Substitutions in a minibinder against a HIT family protein

The target was a HIT family protein from Hyphomonas.

Target sequence: MKPEPDVTRDEISRLIEASGLMRRLARFDPHWVGSTYLGLHDDFSDIDICCSFAPSLEATRTDVEAACGVFGDYDLTDEIYGGQPSRIVRFRMGGIPVEVWGRAHPVHEHEFYRFTQVEQRLLALHGPDLREDVVRRRRGGADTETAFVRALGFDAPPHVFLLDQFDKDDSALRDLREAGPSA

Starting binder sequence: MELDESKADGYQRAIYEFIVKLHNEGKISEEEYEEFIDTLAAFVAGDSDGRDFRIMRAELKRLFGYRYWMLQH

Nothing was measured at the bench; all structures and effects on binding were computed.

1. The K61G mutant, altered in helix 3, was predicted to bind worse than the starting design. The binder's Lys61 had formed a salt bridge with target Asp46, and the mutant could not be placed reliably. Glycine removes the charge and tends to destabilize helices, and either effect may have mattered.

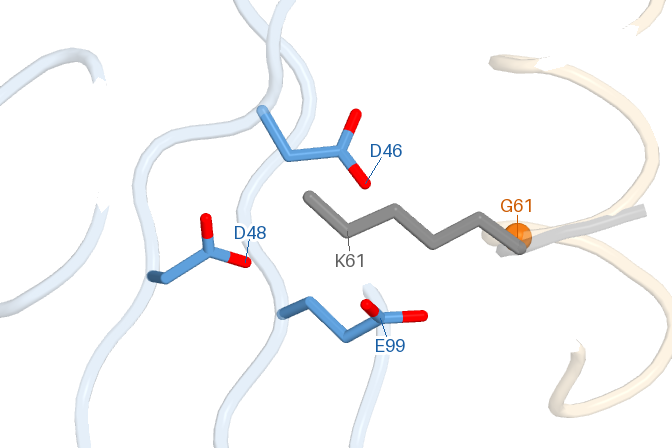
K61G beside target Asp46, Asp48 and Glu99, with the old side chain gray, the new one orange and target residues blue. The close-ups each come from a single predicted structure, whose polar contacts are dashed; a bond that most other predictions lack is treated as absent in the text.

2. When K61M was introduced instead, the prediction was looser binding. Methionine is long and suits a helix, but cannot form a salt bridge with target Asp46. No dependable pose emerged, though the result suggested that length alone could not replace lysine's charge.

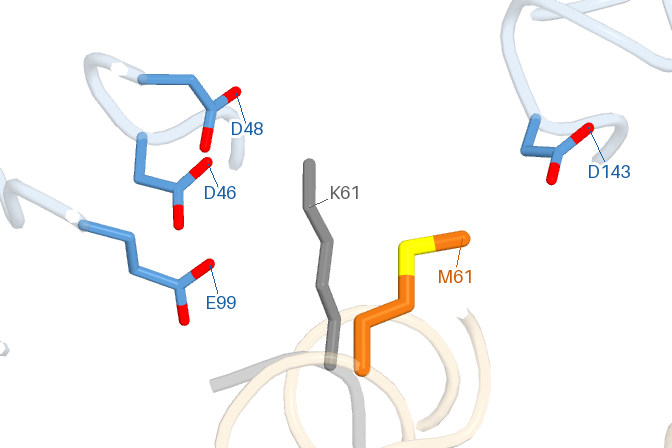
K61M with target Asp46, Asp48, Glu99 and Asp143.

3. Per the model, R67Y and L71K together, both in helix 4, greatly lowered affinity. Binder Arg67 had paired with target Asp48 and Glu99 and rested against Phe112, while binder Leu71 lay against target Glu111 and Phe115. Removing a charge from an acidic patch and adding one beside an aromatic ring could each have hurt, but the pose was uncertain and neither was tried alone.

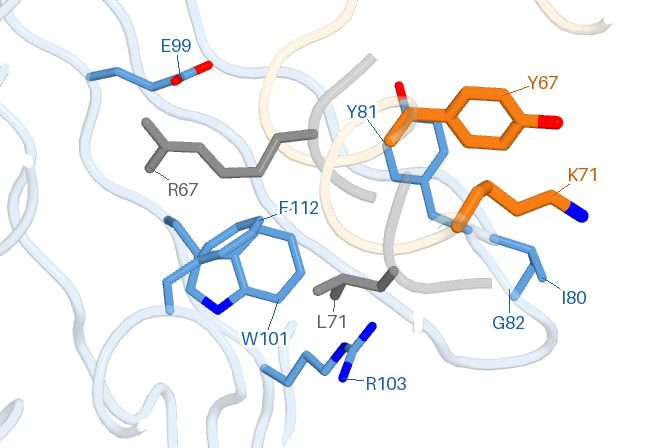
R67Y and L71K laid onto the earlier pose, with target residues including Glu99, Trp101 and Phe112.

4. With M70R in helix 4, the binder was predicted to hold the target less tightly. Its Met70 had only grazed target His159, and the arginine could not be located with confidence, so the contacts did not explain the loss.

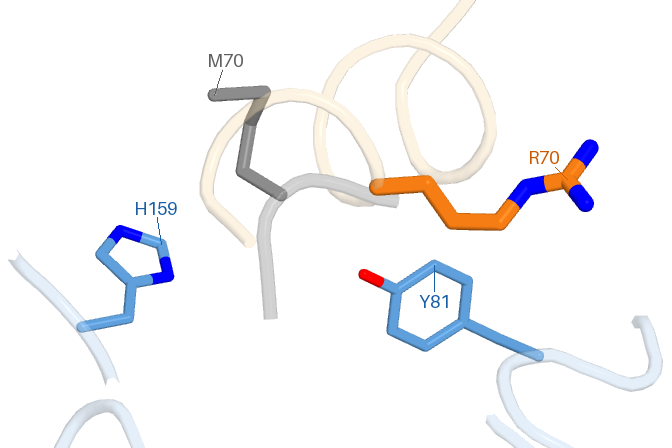
M70R with target Tyr81 and His159.

5. For the binder carrying K61H and Y68I, modelled association was disfavored relative to the best design so far, still the starting one. Lys61 had supplied the bridge to target Asp46, and the binder's Tyr68, in helix 4, had nestled against target Tyr81, Ile88 and Trp101. Histidine is mostly neutral and isoleucine has no ring, so both interactions may have suffered, although no trustworthy pose showed this.

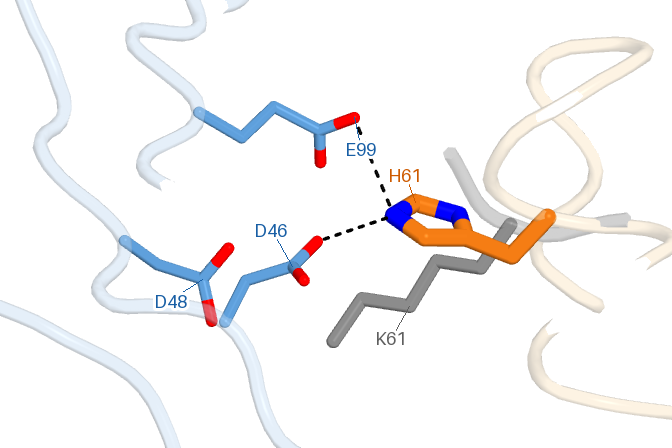
K61H with target Asp46, Asp48 and Glu99.

6. Once Y68K was introduced, the design became a weaker predicted binder. Its placement was unresolved, but a flexible, charged lysine was presumably a poor substitute for tyrosine against the largely nonpolar surface of target Tyr81, Ile88 and Trp101.

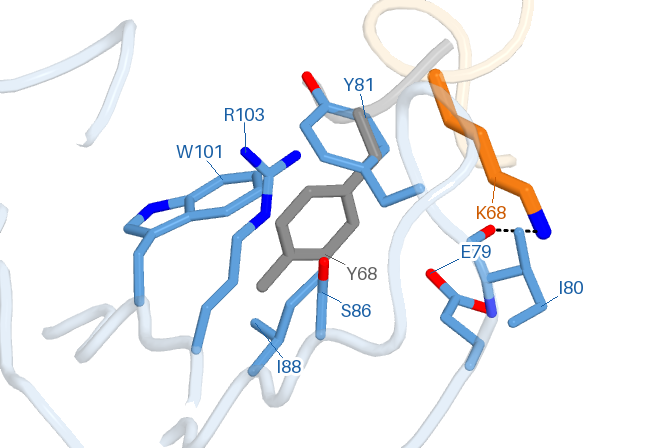
Y68K with target residues including Tyr81, Ile88 and Trp101.

7. The R62N mutant, altered in helix 3, was expected to bind worse. Binder Arg62 had hydrogen-bonded to the backbone of target Phe44, leaned on target Pro97, and used its own backbone to bond with target Arg90. The mutant gave no reliable pose; asparagine may have been too short to span this site.

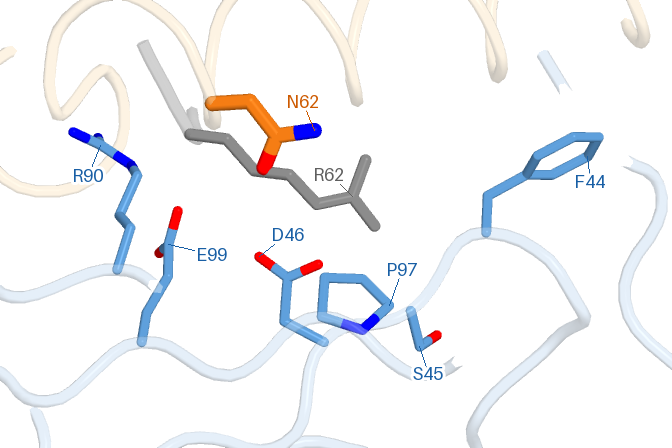
R62N with target residues including Phe44, Arg90 and Pro97.

8. When R62K was introduced, the computed result was looser binding, again without a clear pose. Lysine retained the positive charge, so arginine's broad guanidinium group, a hydrogen-bond donor suited to the backbone of target Phe44, probably offered something beyond charge.

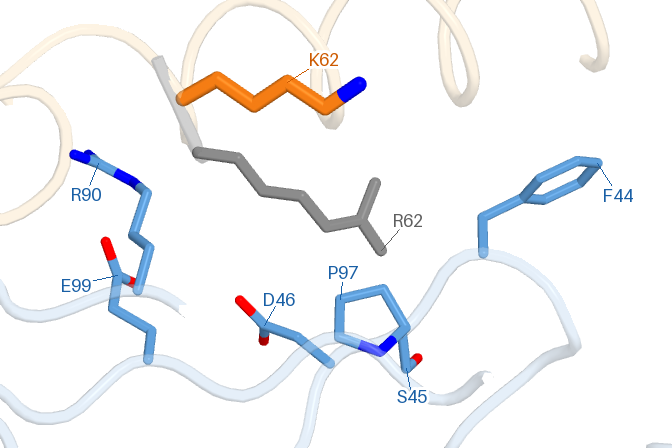
R62K laid onto the earlier pose, with target residues including Phe44, Asp46 and Pro97.

9. Per the model, D49W with R62S reduced affinity. Asp49, in a binder loop, had made no lasting contact with the target, and neither new residue could be positioned reliably. Losing the binder's Arg62 fitted the previous two results, but the tryptophan could also have contributed.

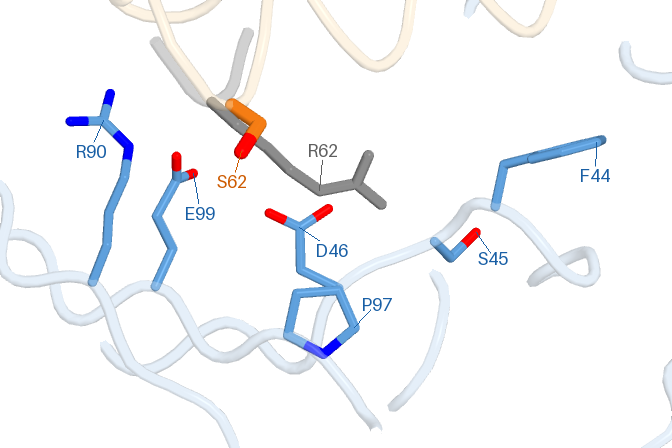
R62S with target residues including Phe44, Arg90 and Pro97.

10. With I55K in helix 3, the binder was predicted to hold the target far more tightly, and this became the best design so far. Lysine lay against target Phe44 just as isoleucine had, but the pose shifted. Binder Arg54 gained a salt bridge to target Glu4 and lost a hydrogen bond to the backbone of target Arg139. Binder Lys61 gained a bridge to target Glu99 and contact with Trp101, while binder Arg67 lost its bridges to target Asp48 and Glu99. Lysine can lay its hydrocarbon stem on a ring, and its charge may have suited the acidic target loop around Phe44, though it formed no salt bridge itself.

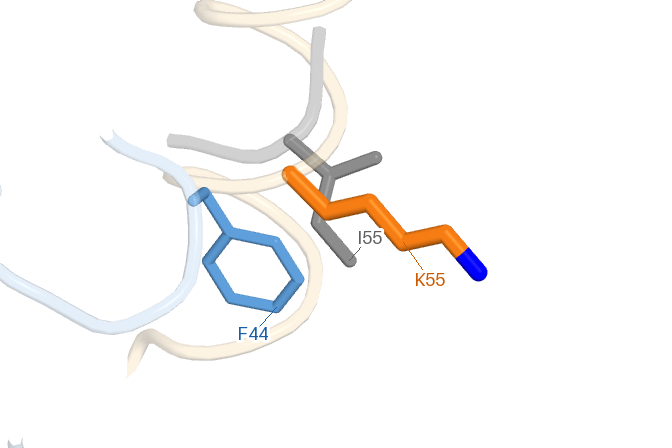
I55K with target Phe44.

11. For the binder carrying R62M, added on top of I55K, predicted association was strongly disfavored. Methionine kept the backbone bond to target Arg90 and the contact with Pro97, but lost the hydrogen bond to the backbone of target Phe44. The pose moved, reversing the contact changes just described for binder Arg54, Lys61 and Arg67. A long nonpolar chain apparently could not stand in for arginine.

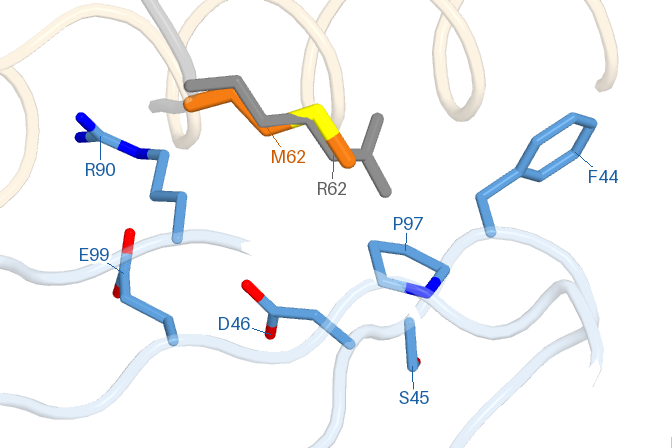
R62M with target residues including Phe44, Arg90 and Pro97.

12. Once F64P and L71M were introduced, the design became a tighter predicted binder, and both were carried forward. At binder loop position 64, proline only brushed target Tyr81, as phenylalanine had. Binder Leu71 had by now no stable contact, whereas Met71 lay against target Glu111, Phe115 and His159. In the shifted pose, binder Tyr11 gained hydrogen bonds to the target backbone at Gly141 and Asp143, while binder Lys61 lost bridges to target Asp48 and Glu99. Methionine's reach, a loop stiffened by proline, or both may have helped.

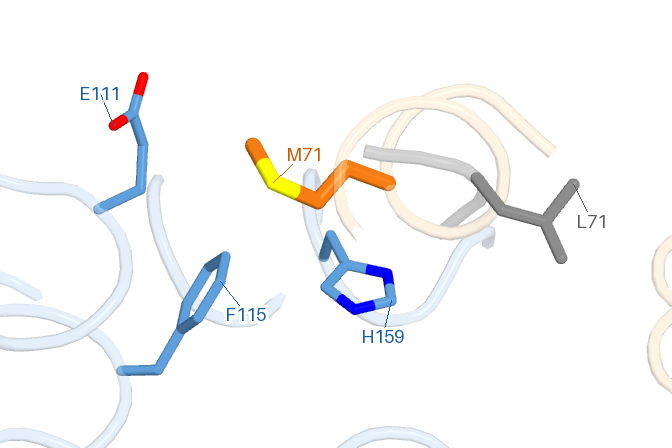
L71M with target Glu111, Phe115 and His159, the old binder laid onto the new pose.

13. When R57L and K61Y were introduced in helix 3, the prediction was much looser binding. Despite the like charge of target Arg138 nearby, binder Arg57 had hydrogen-bonded to the target backbone at Gly141 and Ala142; leucine merely rested on Gly141. Binder Tyr61 lost lysine's backbone bond to target Arg90 and scarcely reached Glu99. The pose shifted, and binder Arg54 lost its bridges to target Glu4 and Asp42. The lost polar contacts probably outweighed any relief from repulsion, though the two substitutions could not be separated.

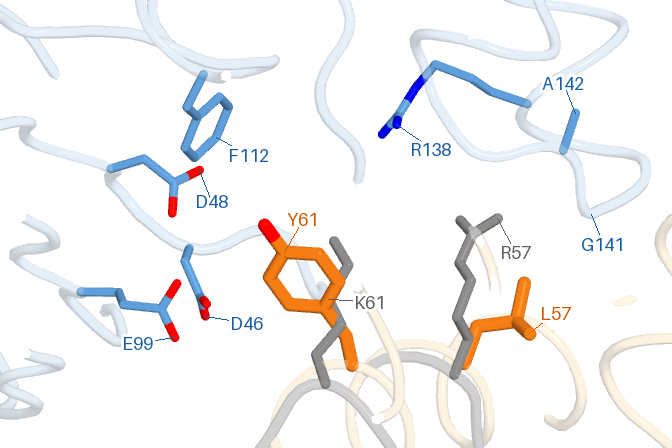
R57L and K61Y with target residues including Glu99, Arg138, Gly141 and Ala142.

14. Per the model, Y68L lowered affinity. Tyrosine had covered target Tyr81 and Gly82, whereas leucine reached only Tyr81. Binder Gln72 gained contact with that same ring, but binder Tyr11 lost its bond to the backbone of target Gly141. The smaller side chain probably filled this site less well.

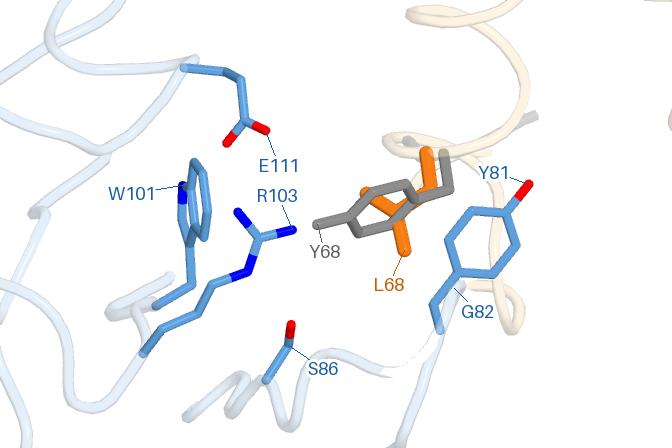
Y68L with target residues including Tyr81, Gly82 and Trp101.

15. With G50A in helix 3, the binder was modelled as holding the target more tightly, and the substitution was kept. Glycine had hardly met target Arg139, whereas alanine sat against target Gly140; binder Arg54 gave up its packing against target Asp42. The added methyl group plausibly filled a small gap, and alanine may also have steadied the helix.

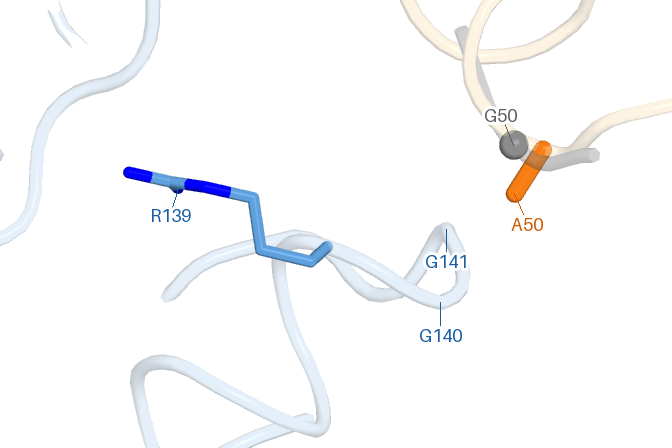
G50A with target Arg139, Gly140 and Gly141.

16. For the binder carrying Y11W in helix 1 and Y68F, computed association was disfavored relative to the best design so far. Tryptophan still lay against target Ala142 and Thr146 but lost tyrosine's hydrogen bonds to the target backbone at Gly141 and Asp143. Phenylalanine kept contact with target Tyr81 and Trp101, but lost Ser86, Arg103 and a hydrogen bond to His110. Each substitution removed a hydroxyl group, and either loss might have been responsible.

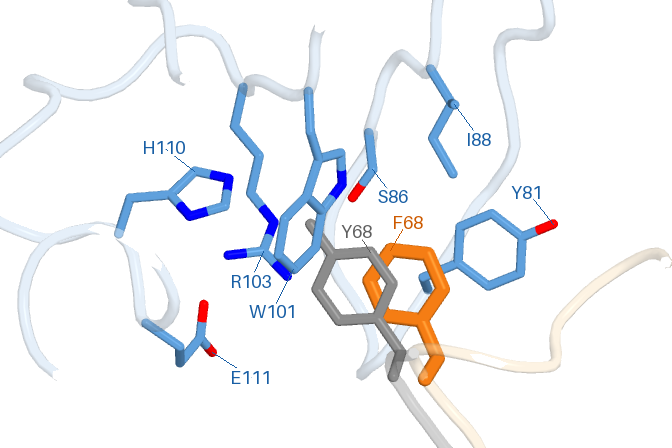
Y68F with target residues including Tyr81, Trp101 and His110.

17. Once A58I was introduced in helix 3, the design became a much weaker predicted binder. Alanine had only skimmed target Phe44, and isoleucine made fuller contact with it. Binder Arg54 regained packing against target Asp42 but lost its bond to the backbone of target Arg139, along with its closeness to that residue's like charge. These changes did not clearly explain so large a loss; a bulky, beta-branched side chain may have crowded the interface or strained the helix.

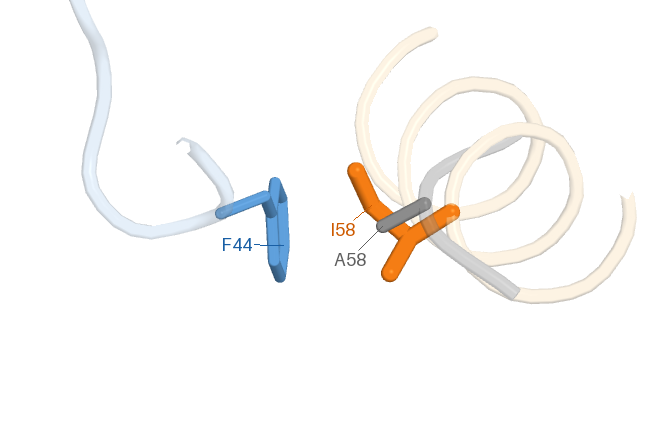
A58I with target Phe44.

The best design overall was mutant 15, which carried G50A, I55K, F64P and L71M. It was predicted to bind far better than the starting design, with a confidently modelled interface.

Final binder sequence: MELDESKADGYQRAIYEFIVKLHNEGKISEEEYEEFIDTLAAFVAGDSDARDFRKMRAELKRLPGYRYWMMQH

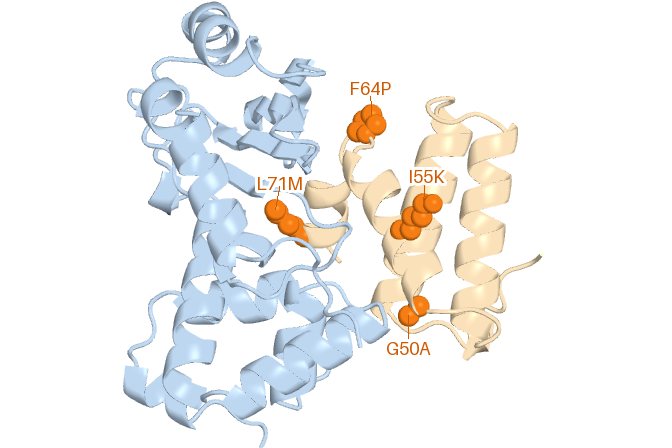
The final complex, with the target pale blue, the binder pale orange and side chains that differ from the start as orange spheres.

Taken together, the predictions favored long, positively charged side chains facing the target's acidic residues. In the final complex, binder Arg51 and Arg54 formed salt bridges among target Glu4, Asp42 and Asp43, and binder Arg67 paired with target Asp46, Asp48 and Glu99. Lysine was strongly preferred to isoleucine at binder position 55, beside target Phe44. Every mutant that replaced the binder's Lys61 or Arg62 fared worse, although their sparse final contacts did not fully explain why.

Along the target stretch from Gly140 to Asp143, the favored binder offered a small alanine at position 50 and hydrogen bonds to the target backbone from its Tyr11 and Arg57. In helix 4, it placed tyrosine at position 68 against target Tyr81 and Trp101, and methionine at 71 against target Phe115, the latter tested only alongside proline at 64. The predictions argued against isoleucine at binder position 58, arginine at 70, a nonaromatic residue at 68, and combinations that stripped hydrogen-bonding groups from the binder's interface arginines and tyrosines.